Substitutions in a minibinder against SirA

The target is the response regulator SirA from an unclassified Bermanella, possibly just one domain of it.

Target sequence: MVSQSFDIQLNVINLRCPMPLLKTKQALSSMTAGQVIKVLCTDAGSWRDIPAFIDLTSHTLLSSEQRDEQYVFLIKKGD

Starting binder: SNNKRKELDLDDLTEEEVAELMEEIIDTMVPKGKLDMALRLLDSFEEQGFAPKKYVDEYREALNKIKEEQQ

Structure prediction before any mutation:
Amino acid sequence: MVSQSFDIQLNVINLRCPMPLLKTKQALSSMTAGQVIKVLCTDAGSWRDIPAFIDLTSHTLLSSEQRDEQYVFLIKKGD
Amino acid sequence: SNNKRKELDLDDLTEEEVAELMEEIIDTMVPKGKLDMALRLLDSFEEQGFAPKKYVDEYREALNKIKEEQQ
Repeated sequence: MVSQSFDIQLNVINLRCPMPLLKTKQALSSMTAGQVIKVLCTDAGSWRDIPAFIDLTSHTLLSSEQRDEQYVFLIKKGD
Repeated sequence: SNNKRKELDLDDLTEEEVAELMEEIIDTMVPKGKLDMALRLLDSFEEQGFAPKKYVDEYREALNKIKEEQQ
């Protein structure tokens, strides 16, 4: 079960690569450091690409979970 | 926190916004050696029709050249 502690939820369900990653990056750029976004997506490519991208940034992937072909990420905005 | 059920519903991205975000993401990946990932994103960018095929092809060729130079 993904942690319930988040500030913003982003729904990118049924969007295909690259849109979930692009919208996640856009949302992060509008956030304040320390805020947590919960990202809901269904795209299998994004299951690989979102964590891999976040690992290259100052943001922190707090959790990732796959449930019934739905993927849920919790990401903390870095500096 | 007393405000945890906030939903962010972003409008559709414009072509220009998509291109800018994609370039920023790829520019993050290239110095970190994630060229295979960048190439996959370019393929998806082309499949979605967000930019002329010529520009996507030129970007792909540039990334492949960098990849060959790193081998």

All structures and binding effects described here are computed, not measured.

1. Problem: True or false: with K4R, L8I and M22F, the binder no longer binds as well as the parent sequence, here the starting design. Solution: False; predicted binding is about the same. Binder Ile8 keeps the backbone hydrogen bond to target Gln9 and adds contact with target Leu10. Binder Phe22 rests more fully against target Leu22, while binder Arg4 finds no steady partner. The added packing brings no clear benefit, and the parent sequence stays.

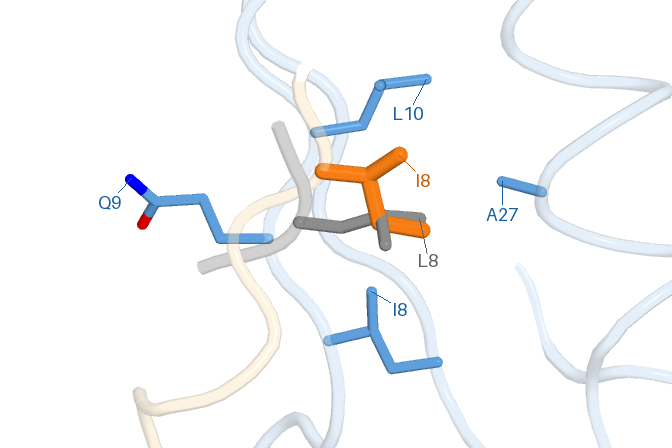
L8I beside target Ile8, Gln9, Leu10 and Ala27, with the old side chain gray, the new one orange and target residues blue. The close-ups each come from a single predicted structure, whose polar contacts are dashed; the text counts only contacts that most of the models share.

2. Problem: Can I order L10S, M37F and F50L without worrying about losing binding? Solution: Yes, binding is predicted to improve. In the binder's second helix, Phe37 meets target Asp49, Ala52 and Phe53 as methionine did, perhaps filling that surface better. Binder Leu50 still covers target Pro18 and Met19. The small binder Ser10 touches only target Lys23, giving up target Leu10 and Gln26, while binder Leu8 gains a backbone bond to target Asn11. No substitution can be credited alone, and all three enter the parent sequence.

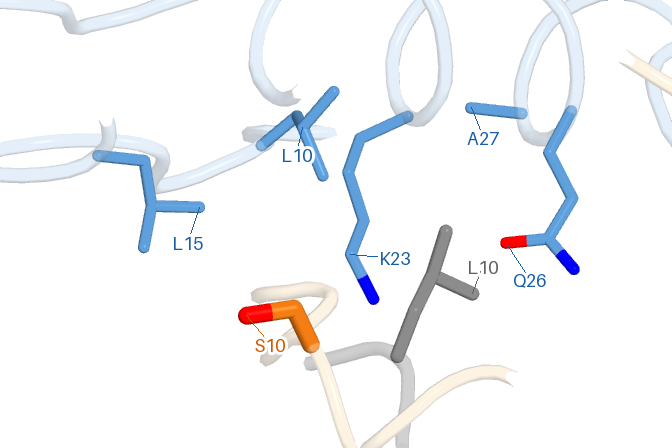
L10S with target Leu10, Leu15, Lys23, Gln26 and Ala27.

3. Problem: May I ask whether E16R, I25M and K54R reduce the binder's hold on the target? Solution: No, the modelled hold is essentially unaffected. In the binder's first helix, Met25 occupies isoleucine's place among target Leu21, Leu22, Lys25 and Phe53, suggesting that either hydrophobic shape fits. Binder positions 16 and 54 have no lasting target contact before or after. The parent sequence is kept.

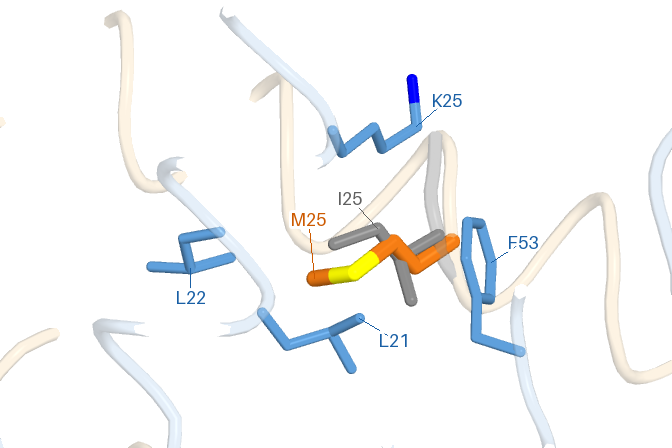
I25M among target Leu21, Leu22, Lys25 and Phe53.

4. Problem: If L21Y, F37W and S44D were adopted, would they be worth keeping for binding? Solution: No, predicted binding declines. Binder Tyr21 loses leucine's contact with target Lys25, while binder Trp37 reaches nothing new despite its size. Binder position 44 shifts from target Cys17 to Pro18, placing a charge beside a nonpolar ring, which may be costly. None is carried forward.

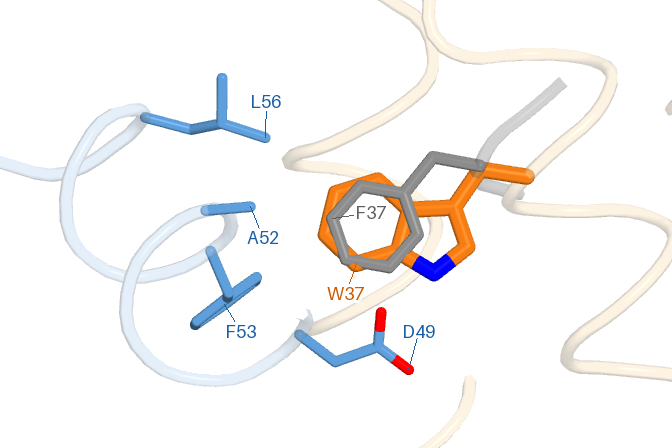
F37W with target Asp49, Ala52, Phe53 and Leu56.

5. Problem: Do L8F, F37E and Q48I make the binder–target association less stable? Solution: Yes, it is predicted to be less stable. Binder Glu37 loses all of phenylalanine's contacts, plausibly because a carboxylate suits neither acidic Asp49 nor nonpolar Ala52 and Phe53 on the target. Binder Phe8 trades target Ile8 for Gln26 and Ala27, and binder Ile48 settles against target Pro18 as binder Leu50 leaves it. The parent sequence stands.

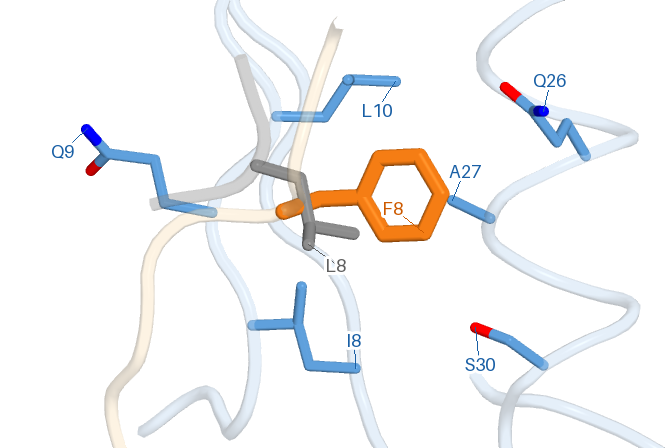
L8F near target Ile8, Gln9, Leu10, Gln26 and Ala27.

6. Problem: True or false: with K6D, M22I and R40Q, the binder falls short of the parent sequence. Solution: True, it is predicted to bind far less well. Binder Arg40 forms a salt bridge with target Asp49, despite lying near target Arg48, and neutral glutamine cannot replace it. Binder Asp6 loses the backbone bond to target Gln9, and binder Ile22 a faint contact with target Leu22. The missing salt bridge is a plausible cause, though not an isolated one. The variant is dropped.

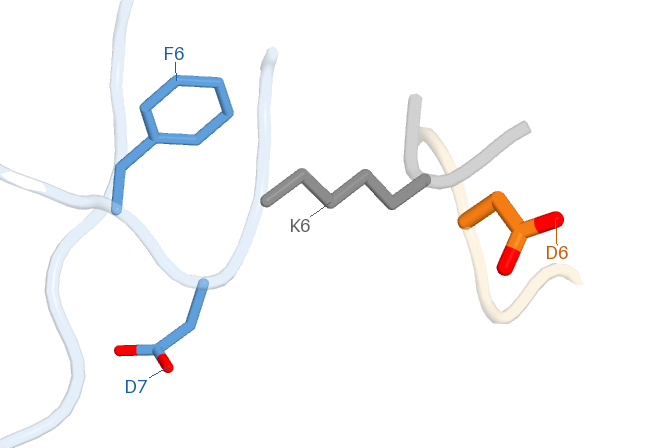
K6D beside target Phe6 and Asp7.

7. Problem: Can I order L13F, L21N and S44A without risking binding? Solution: No, binding is expected to drop. Binder Asn21 hydrogen-bonds to target Lys25 but leaves target Leu22, as does binder Phe45. Binder Phe13 moves from target Met19 toward Gln26, while binder Ala44 adds target Pro18. Poorer cover of the target's hydrophobic Met19 and Leu22 may outweigh the gains. The parent sequence is unchanged.

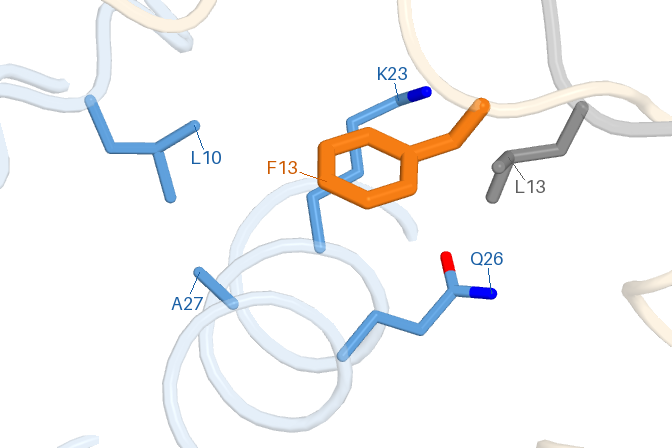
L13F with target Leu10, Lys23, Gln26 and Ala27, the old binder overlaid on the new pose.

8. Problem: Would A19L, T28I and A62R be worth keeping for binding purposes? Solution: Yes, computed binding improves. In the binder's first helix, Ile28 lies against target Phe53 and Leu56 as threonine did, but offers them hydrocarbon in place of a hydroxyl, probably a better match. Binder positions 19 and 62 remain without steady target contacts, yet could help indirectly, so the credit is uncertain. The backbone bond to target Asn11 disappears and seems dispensable. This variant becomes the parent sequence.

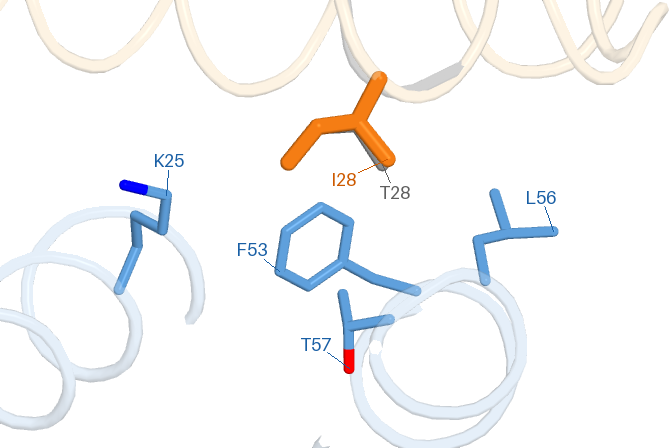
T28I with target Lys25, Phe53, Leu56 and Thr57.

9. Problem: Do K6H, L21Q and S44T destabilize the association? Solution: Yes, the modelled association becomes less stable. Binder Gln21 loses contact with target Lys25, whose long aliphatic stem may prefer leucine. Binder His6 lacks the backbone bonds to target Asp7 and Gln9, while binder Thr44 keeps serine's partners, target Cys17 and Pro18. Binder positions 21 and 44 again change together, so their effects cannot be separated. The parent sequence remains.

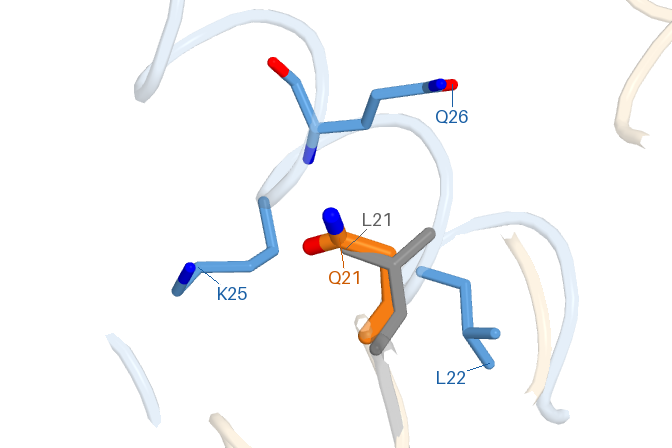
L21Q beside target Leu22, Lys25 and Gln26.

10. Problem: True or false: with L8F, K34Y and L41V, the binder no longer matches the parent sequence. Solution: True; predicted binding is far weaker. The contacts do not readily explain so large a fall. Binder Phe8 keeps leucine's partners and adds target Gln26, binder Tyr34 still meets target Leu56, and binder position 41 stays marginal, although binder Leu13 loses target Met19. Crowding by the rings or poorer packing within the binder is possible. The variant is set aside.

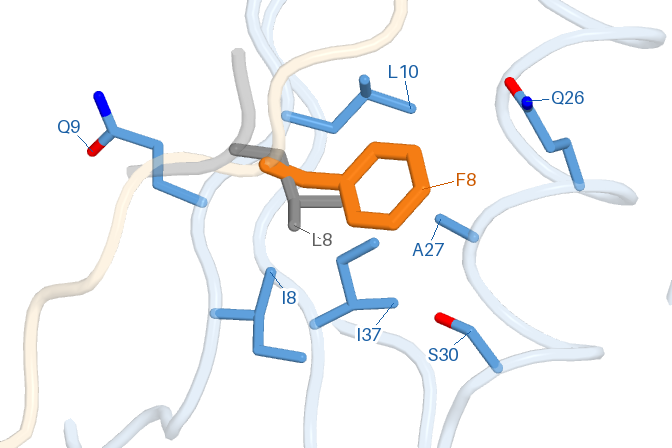
L8F among target Ile8, Gln9, Leu10, Gln26, Ala27, Ser30 and Ile37.

11. Problem: Can I order L13Q, K34L and F37M with no worry about binding? Solution: No, binding is expected to fall sharply. Binder Gln13 exchanges nonpolar contact with target Met19 for hydrogen bonds to target Lys23 and Gln26, which may gain little over bonds to water. Binder Met37 loses target Phe53, while binder Leu34 stays against target Leu56. Hydrogen bonds from binder Glu7 and Asp11 also vanish, suggesting a wider disturbance of that loop. Nothing is adopted.

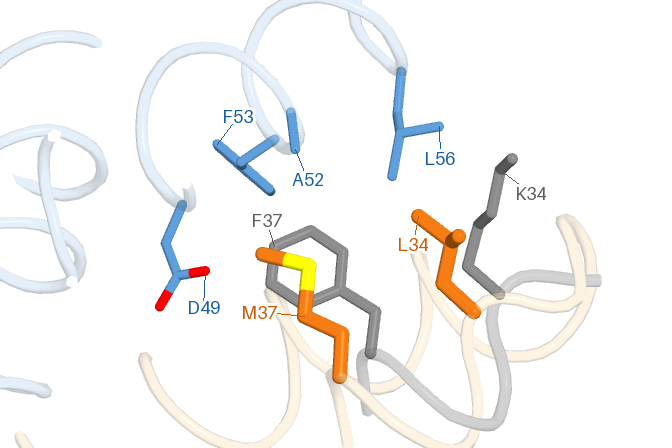
F37M and K34L with target Asp49, Ala52, Phe53 and Leu56.

12. Problem: If you don't mind my asking, do K6I, V18A and M29K loosen the binder's hold? Solution: Yes, the predicted hold is greatly reduced. Binder Ala18 only grazes target Leu22, which valine covered, and binder Ile25 loses that residue too. Binder Ile6 touches target Ile8, but binder positions 6 and 8 both lose their backbone pairing with target Gln9. Binder Lys29 gives up methionine's light contact with target Phe53 and Leu56. Losses along both helix and loop probably add up, and the parent sequence is retained.

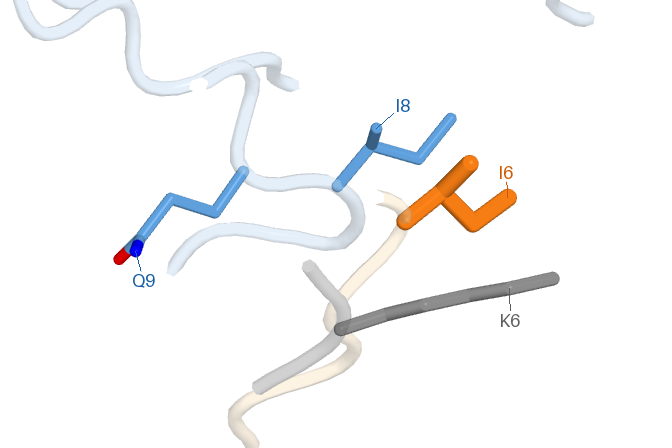
K6I with target Ile8 and Gln9, the old binder superimposed on the new pose.

13. Problem: If V18L, K32R and F37M were adopted, would they earn their place? Solution: Not especially; predicted binding hardly changes. Binder Leu18 meets target Met19 instead of Leu22, as binder Leu13 and Leu50 withdraw from that methionine. Binder Met37 keeps only target Ala52, while binder Arg32 adds a hydrogen bond to the backbone of target Leu56. Gains may offset losses, and F37M alone seems unlikely to explain variant 11. The parent sequence stays.

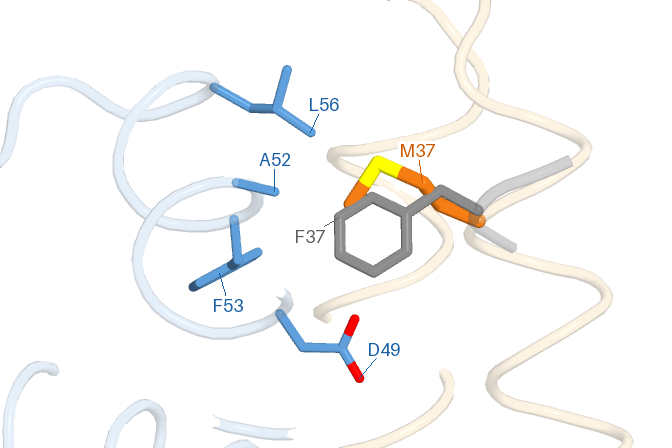
F37M near target Asp49, Ala52, Phe53 and Leu56.

14. Problem: Do L13V, E17R and I28D make the complex less stable? Solution: Yes, it is computed to be much less stable. Binder Asp28 loses target Phe53 and only brushes target Leu56, as might be expected of a charge facing a hydrophobic patch. The shorter binder Val13 leaves target Met19, which may also matter, while binder Arg17 remains peripheral near target Gln26. These substitutions are left behind.

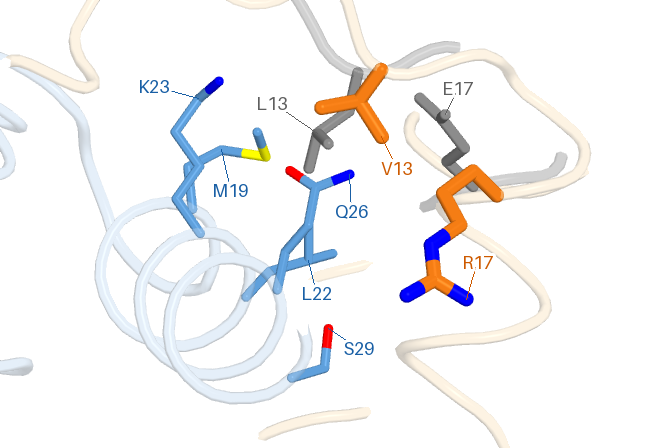
L13V and E17R with target Met19, Leu22, Lys23, Gln26 and Ser29.

15. Problem: True or false: with D11E, Q48W and L50F, the binder binds less well than the parent sequence. Solution: True, according to the prediction. Binder Trp48 replaces glutamine's hydrogen bond to target Arg16 with packing and a bond to the backbone of target Cys17. Binder Phe50 keeps target Met19 but loses Pro18, while binder Glu11 preserves the backbone bond to target Lys23. Taken with variant 2, this hints that leucine suits binder position 50 better. The parent sequence is kept.

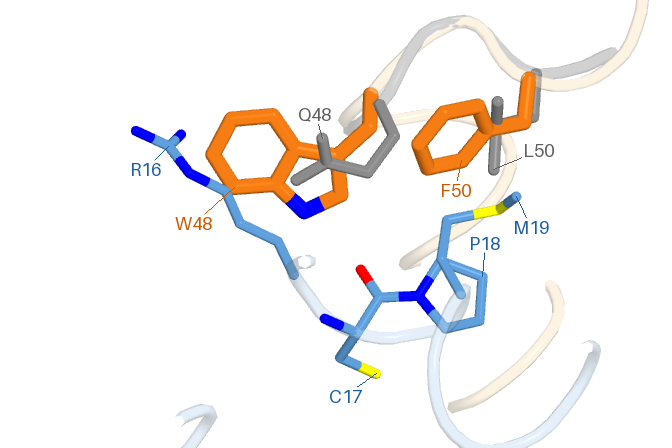
Q48W and L50F beside target Arg16, Cys17, Pro18 and Met19.

16. Problem: Can I order E7D, S10K and D11P without fear of losing binding? Solution: Yes, binding is predicted to hold steady. Binder Asp7 still hydrogen-bonds to target Gln9, binder Lys10 only skims target Gln26, and binder Pro11 loses the backbone bond to target Lys23. Binder Lys6 also loses its backbone bonds to target Asp7 and Gln9, so losing those alone probably does not explain the earlier declines. The parent sequence is unchanged.

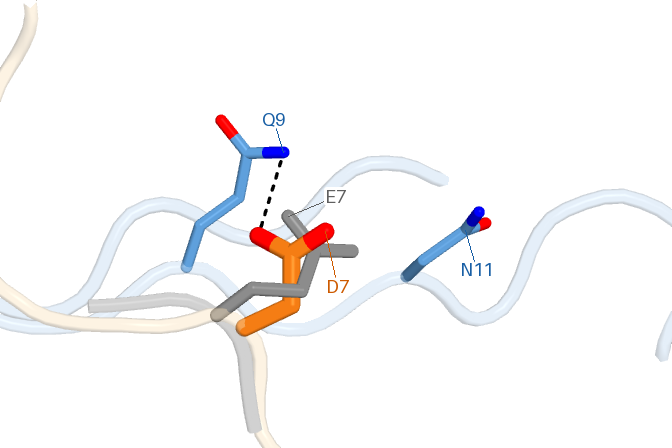
E7D with target Gln9 and Asn11.

The best design overall is variant 8, which carries L10S, A19L, T28I, M37F, F50L and A62R. It is predicted to bind far better than the starting design, with a confidently modelled interface.

Final binder: SNNKRKELDSDDLTEEEVLELMEEIIDIMVPKGKLDFALRLLDSFEEQGLAPKKYVDEYRERLNKIKEEQQ

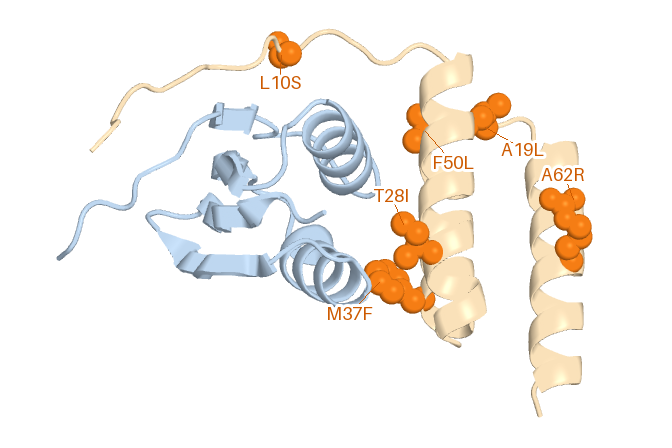
The whole final complex, with the target pale blue, the binder pale orange and side chains that differ from the start as orange spheres.

What does this target want from a binder? Because substitutions always come in groups, each preference is an inference. The predictions favor hydrophobic cover of the target's helices: binder Val18 and Leu21 over target Leu22, isoleucine or methionine at binder position 25, and binder Ile28 against target Phe53 and Leu56. Binder Phe37 extends this cover, though methionine can be tolerated there, and leucines at binder positions 13 and 50 suit the region around target Pro18 and Met19.

Around that core, the predictions favor leucine or isoleucine at binder position 8, with its backbone paired to target Gln9, along with binder Arg40 opposite target Asp49 and binder Gln48 beside target Arg16. Every variant that replaces binder Lys6, Lys34 or Ser44 fares worse, for reasons less clear. On the binder, the predictions disfavor acids at positions 28 and 37, polar replacements for Leu13 or Leu21, alanine at 18 and phenylalanine at 8, even when the variant gains new contacts.